Q: What surface does the binder cover on its target, a lipid/polyisoprenoid-binding YceI-like domain-containing protein from Acinetobacter?

The target sequence: MMTVIANQRLAKSLWIGALIVVSMSQVHAANWVLAPTSNVGFHIDSARESMVIAKFNTVHATLNFDENAPQQASTRFIMDVDSLSLNNPAMKSTLLGKDLFYAAQFKTVSFKSDQFRVLGNNKYQIIGQLTIRGITRPVIFDSTLKPVTNNQKLMNMVSSTTINRADFGMKKAPDGMGEKINIKINVDWKV

The starting minibinder, 65 residues long: MSDAVRRRFSSPADRRLFRRLRRLWRRRRGSGDRAALWREIKRILEEHGFDPDDVEDVYFYFDRE

Computed backbone of the complex, before any changes:
Amino acid sequence: MMTVIANQRLAKSLWIGALIVVSMSQVHAANWVLAPTSNVGFHIDSARESMVIAKFNTVHATLNFDENAPQQASTRFIMDVDSLSLNNPAMKSTLLGKDLFYAAQFKTVSFKSDQFRVLGNNKYQIIGQLTIRGITRPVIFDSTLKPVTNNQKLMNMVSSTTINRADFGMKKAPDGMGEKINIKINVDWKV
Amino acid sequence: MSDAVRRRFSSPADRRLFRRLRRLWRRRRGSGDRAALWREIKRILEEHGFDPDDVEDVYFYFDRE
């Protein structure tokens, strides 16, 4: 009336031995920081100036990246809006004004990655959330990320995307200023 | 250092153009009308077949100097 229990104990002992084979596997993520020669900037076409070119002079960024697990990578950028320099310095007050970046209220531009999509040949799509003027939108950066020749402690990243300034609340601008912001990042990462 | 500018200005003619623009920048960057200087640099680059992405790269390079 109670003969079923003994047979299950012998079968379960064989499965316990298989669990010991699960050995350590290491996935190393490296934490990279910006080197001093890095550029984070953008340009906007303009009828009056032919082109507004700007860069952020104060940028804090990190990259977690391991070439053996590139899909697990992540990056974050934080730019001080007041640090902008322009090819036409007289435009800075306009660009930082209430109708554009509104630097009096919104001190930073930030990006946080959600996903690195691996495309091969050192190319990636970096998908994430861009915050400008307190408004957050999903964006995709087309990126190349590769080691600097003969220096495994340096990687170069070139990334670009185009956004519409109205999507970030920048709806009123000087006559002739284009609707598109062409973002370009050319940075070196170091460990 | 960005290699984009170095790679883009690789031919002898392009290197001569780059040296001309750098001399112009160094001579006039303190003259008080930087916007006019950049319009002139941009015009010269466009005459030689450079696109807006190239112009932006030159700006970033000179602005670091």
């Amino acid at each position: 009336m109670m003969t079923v229990i003994a047979n299950q104990r012998l079968a379960k002992s064989l499965w316990i031995g298989a669990l010991i084979v699960v050995s350590m596997s290491q996935v190393h993520a490296a934490n990279w920081v910006l080197a001093p020669t890095s550029n984070v900037g953008f340009h906007i076409d303009s009828a009056r100036e032919s082109m507004v070119i700007a860069k952020f002079n104060t940028v804090h960024a990190t990259l977690n990246f391991d070439e053996n697990a590139p899909q697990q990578a992540s990056t974050r950028f934080i730019m001080d809006v007041d640090s902008l320099s322009l090819n036409n310095p007289a435009m800075k007050s306009t660009l930082l004004g209430k109708d554009l970046f509104y630097a009096a209220q919104f001190k930073t531009v930030s990006f946080k990655s959600d996903q690195f999509r691996v495309l091969g040949n050192n190319k990636y799509q970096i998908i994430g959330q861009l915050t400008i003027r307190g408004i957050t939108r999903p964006v995709i950066f087309d990126s190349t990320l590769k080691p600097v020749t003969n220096n495994q402690k340096l990687m170069n990243m070139v990334s670009s995307t185009t956004i519409n300034r109205a999507d970030f609340g920048m709806k009123k601008a000087p006559d002739g200023m284009g609707e598109k912001i062409n973002i370009k990042i050319n940075v070196d990462w170091k460990v | 250092m960005s290699d984009a500018v170095r790679r883009r200005f690789s031919s002898p003619a392009d290197r001569r153009l780059f040296r001309r623009l750098r001399r112009l920048w160094r001579r006039r960057r303190g003259s008080g009308d930087r916007a006019a200087l950049w319009r002139e640099i941009k015009r010269i680059l466009e005459e030689h077949g450079f696109d807006p992405d190239d112009v932006e790269d030159v700006y970033f390079y000179f602005d670091r100097e």

A: The site is a patch of β-strands and neighboring loops, although the starting design has no reliable placement there. All structures and binding changes here come from a model evaluating predicted interfaces, not from measurement.

Q: Do A35Y and E56V make a better or a worse binder?

A: A better one, by prediction, and this variant becomes the incumbent. The binder now settles in place, with Y35 in its third helix against target N87 and N88, and V56 in its fourth against target H43 and I53. An aromatic ring offers more surface than alanine, and valine avoids burying a charge, but either mutation could be responsible.

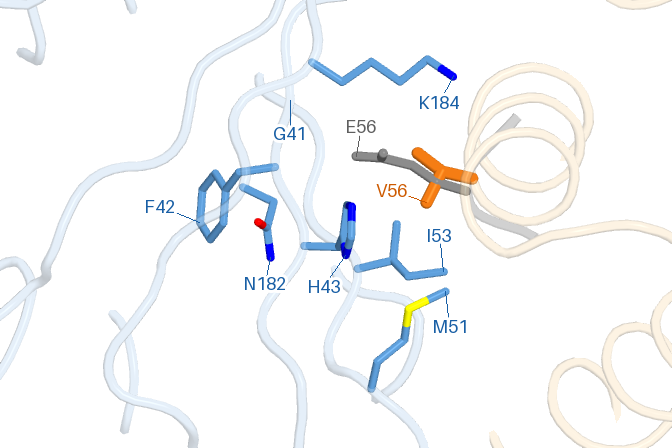
E56V near target H43 and I53, with the old side chain gray, the new one orange and target residues blue. In every panel, a dashed line is a polar contact in that particular model; the discussion ignores those that don't recur across predictions.

Q: If we introduce R34K and P52M, should we expect improvement?

A: Yes, a large one, and both carry forward. In the third helix, K34 rests on target P89, where arginine had no lasting contact. In the fourth, P52 lay against target M51, whereas M52 reaches H43, S50 and I53, plausibly because its long, flexible side chain molds to them. The binder's Y35 and Y59 also gain backbone hydrogen bonds to target N87 and S85, respectively. The credit cannot be divided.

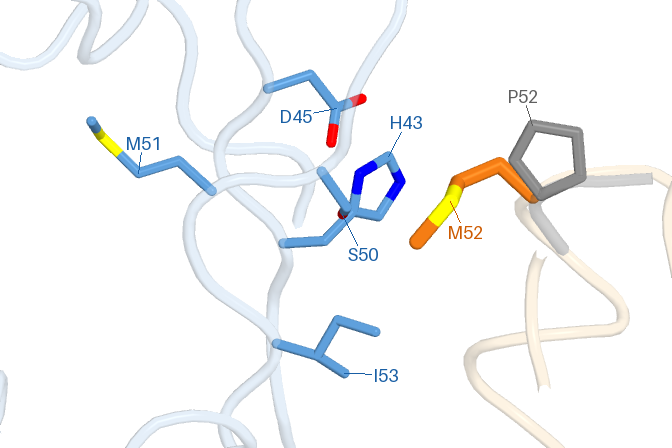
P52M with target H43, S50, M51 and I53.

Q: How do M52P and F60W change engagement with the target?

A: They are predicted to weaken it. Proline only grazes target H43 and M51, giving up methionine's packing. F60, in the fourth helix, lies across target N39, V40, G41, K55 and K184, and tryptophan keeps these except V40. The larger ring may fit less neatly, though the proline alone could explain the decline.

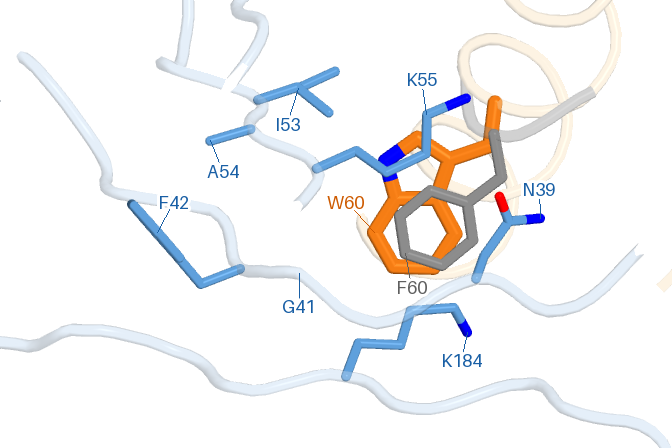
F60W with target N39, G41, K55 and K184.

Q: If M1Q and D53R are the only differences from the incumbent, does binding stay the same?

A: No, predicted binding falls sharply, and the variant has no dependable pose. The binder's terminal M1 touched target T37, while D53, in the fourth helix, formed a salt bridge and a backbone hydrogen bond with target K184. Putting arginine beside that lysine is the likelier culprit, though it is not isolated.

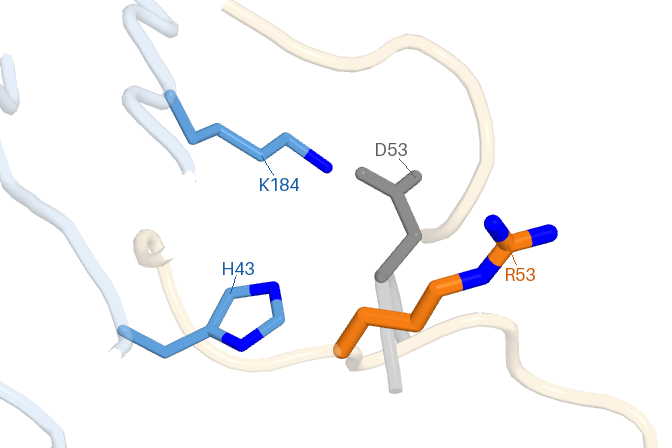
D53R near target H43 and K184, with the variant laid onto the earlier design's pose.

Q: Is the variant with Y35F and M52A better, worse or tied?

A: Worse, in the model. Alanine is too short to replace methionine against target H43, S50 and I53, and merely brushes M51. F35 adds packing on target E49, S50 and N87 but loses the backbone hydrogen bond to N87. That bond does not use tyrosine's hydroxyl, so its loss suggests a small shift in seating.

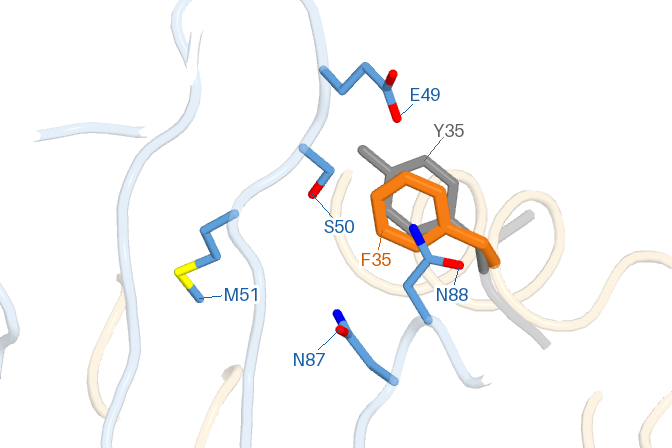
Y35F with target E49, S50, N87 and N88.

Q: Do R39M and D57N give a better or a worse binder?

A: A worse one is predicted. Position 39, in the binder's third helix, hardly reaches target E49 with either side chain. D57, in the fourth, forms a salt bridge with target K184, which neutral asparagine trades for a faint touch on N186. The lost charge pair is a plausible cause, and Y35's bond to target N87 also disappears.

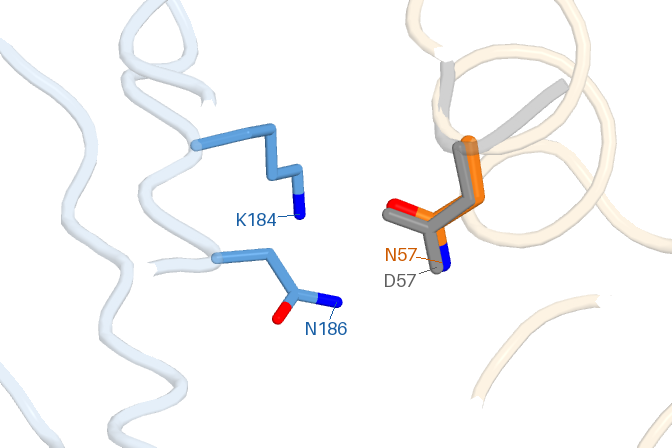
D57N with target K184 and N186.

Q: Should we expect D3E and M52F to improve the binder?

A: No, expect a steep decline. Near the binder's N-terminus, E3 leans on target N156, where aspartate only skimmed V148. F52 keeps target H43 and I53 and exchanges S50 for M51. Elsewhere, K34 leaves target P89, Y35 loses its bond to N87, and Y59 leaves A54. A rigid ring may disturb the seating, but the contacts do not clearly explain so large a drop.

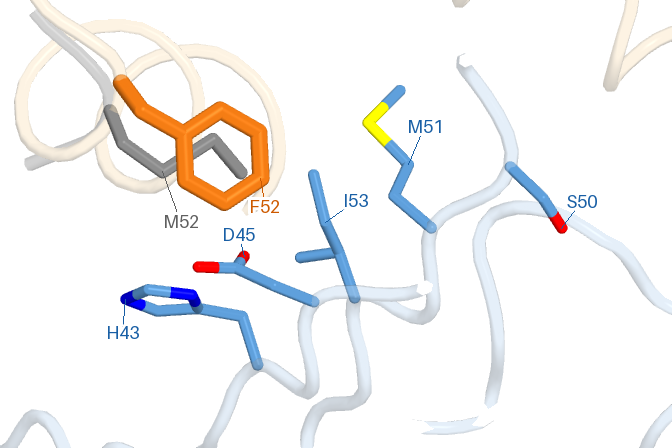
M52F with target H43, S50, M51 and I53.

Q: What do Y35H and F60T do to engagement?

A: They greatly weaken predicted engagement, leaving no trustworthy placement. Y35 sat on the target's N87–N88 loop, and F60 covered the strands around G41 and K55. Both replacements are smaller and more polar, so the binder probably loses packing at both places.

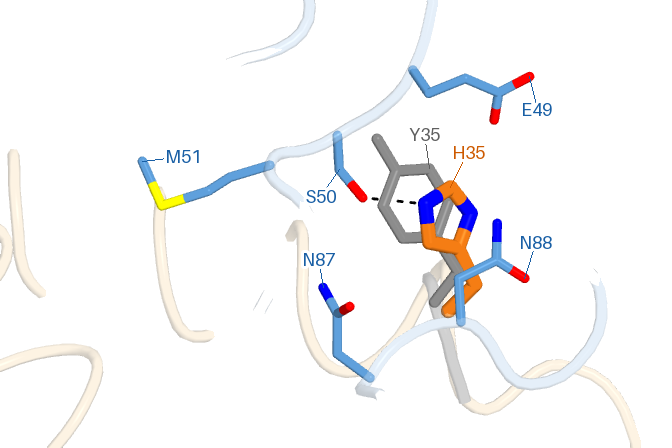
Y35H near target S50, N87 and N88.

Q: With K42F as the only difference, does binding stay the same?

A: No, it is expected to decrease. K42, in the third helix, touches target S50, while phenylalanine reaches M51, I53 and N87. However, Y35 loses its bond to target N87, D53 loses packing on K184, and the binder's R8 approaches that like-charged lysine. The new packing seems to come at the expense of better interactions.

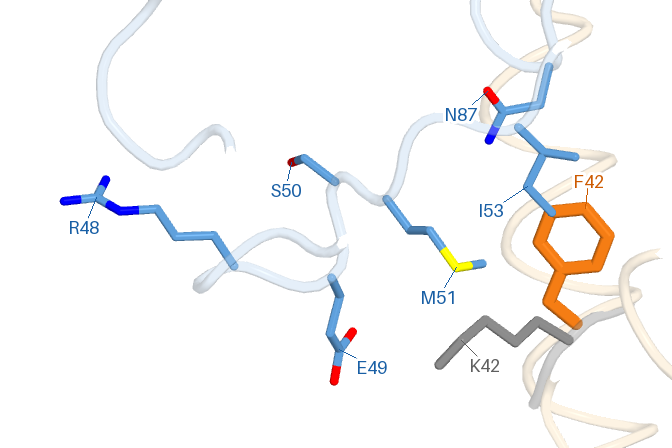
K42F with target S50, M51, I53 and N87.

Q: Better, worse or a tie for D57H?

A: Worse, as computed. Histidine lies against target N186 but gives up the salt bridge to K184, and D53's packing on that lysine goes too. This single mutation agrees with the earlier asparagine variant, suggesting that the negative charge at 57 matters.

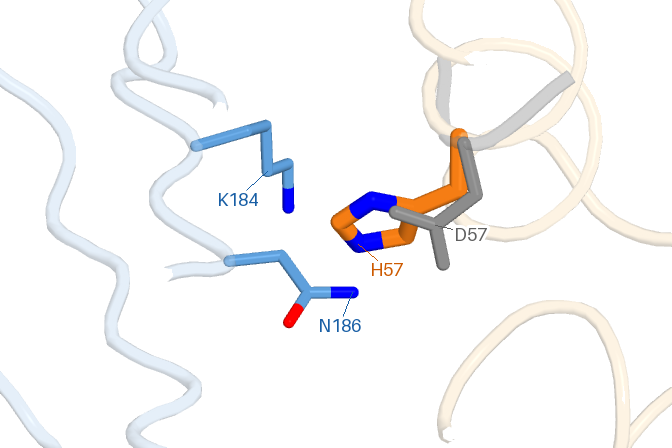
D57H with target K184 and N186.

Q: Does R64N make a better or a worse binder?

A: A better one, the model predicts, and it joins the incumbent. At the end of the fourth helix, arginine made only glancing contact with target T37 and K55. Asparagine hydrogen-bonds to N39 and K55. Its short amide appears well placed for these partners, and it removes a positive charge near the lysine.

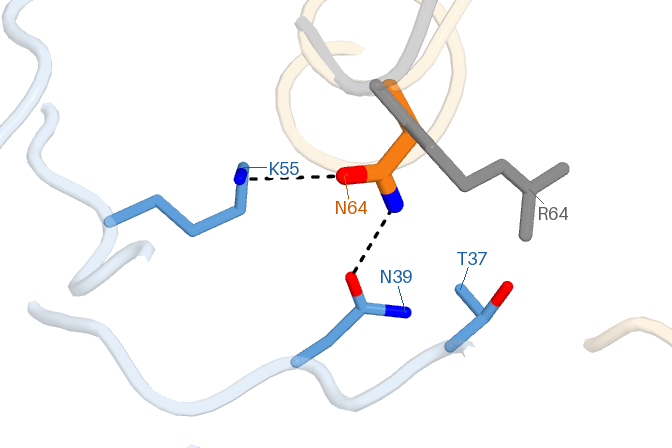
R64N with target T37, N39 and K55.

Q: Should we expect improvement from M52P and D63K?

A: No, expect a severe decline, with no convincing pose. In the incumbent, M52 nestles against target H43, M51 and I53, and D63, late in the fourth helix, has a salt bridge to K55 and a hydrogen bond to S85. Proline shortens the first side chain, and lysine reverses the charge of the second. Both may contribute.

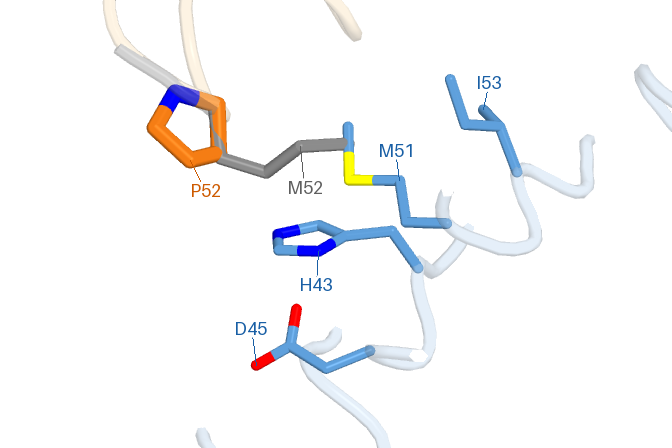
M52P near target H43, M51 and I53.

Q: How do M52K and F60H affect engagement?

A: Modeled engagement becomes far weaker, and the binder shifts. K52 finds a salt bridge with target D45 but leaves H43 and I53. H60 touches target N39 and I53, abandoning V40, G41, K55 and K184. The new charge pair apparently cannot repay the lost packing.

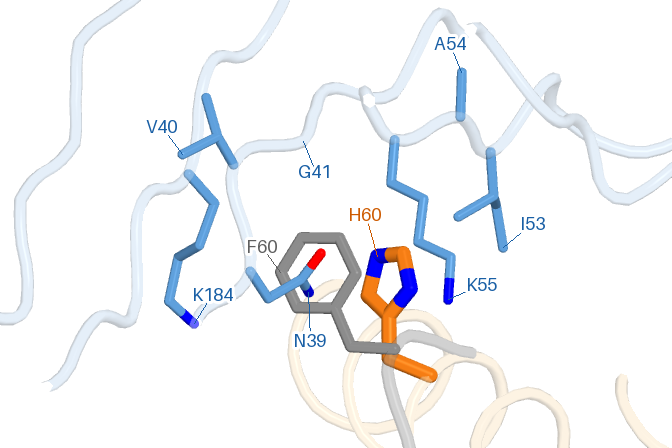
F60H with target N39, V40, G41, I53, K55 and K184.

Q: If only M1A and Y35W differ from the incumbent, does binding stay the same?

A: Yes, predicted binding is about the same, and the incumbent stays. M1 has no persistent contact at this stage, while A1 makes a backbone hydrogen bond with target D188. W35 preserves the bond to target N87 and the packing on N88, and adds S50. This loop seems to accept another large aromatic, without clear benefit.

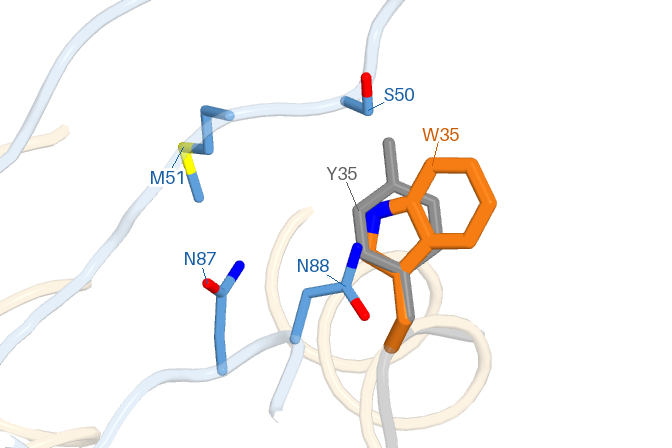
Y35W with target S50, N87 and N88.

Q: Is the variant with A4L and Y59K better, worse or tied?

A: Much worse by prediction, with no credible placement. A4, in the first helix, scarcely met target N186. Y59, in the fourth, packed against target I53, A54, L86 and N87 and hydrogen-bonded to the backbone of S85, L86 and N87. Lysine lacks both the ring and the hydroxyl, making it the likelier cause, although A4L is not ruled out.

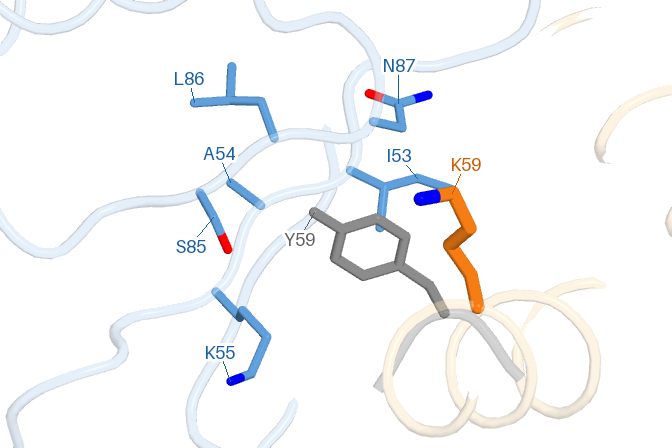
Y59K near target I53, A54, S85, L86 and N87.

Q: Which design is best overall?

A: The incumbent carrying R34K, A35Y, P52M, E56V and R64N. It has a confidently modeled interface and is predicted to bind far better than the start.

Its sequence: MSDAVRRRFSSPADRRLFRRLRRLWRRRRGSGDKYALWREIKRILEEHGFDMDDVVDVYFYFDNE

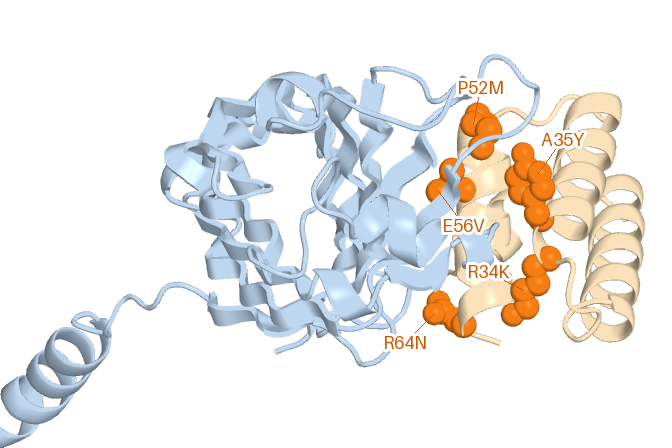
The whole final complex, with the target pale blue, the binder pale orange and side chains that differ from the start as orange spheres.

Q: What does this target want from a binder?

A: The predictions favor a fourth helix that combines nonpolar packing with acidic partners for the target's lysines. That means flexible M52 and compact V56 by target H43, Y59 against the S85–N87 backbone, and F60 over N39–G41. D53 and D57 pair with target K184, D63 pairs with K55, and a small amide at 64 bonds to N39 and K55. On the third helix, they favor tyrosine or tryptophan at 35 against the target's N87–N88 loop, with K34 and W38 alongside.

They disfavor neutralizing or reversing those aspartates, shortening, stiffening or charging position 52, replacing the aromatics with smaller or charged residues, and putting phenylalanine at 42. The evidence is clearest at 42, 57 and 64, where mutations appear alone, and the rest is inferred from paired mutations and contacts.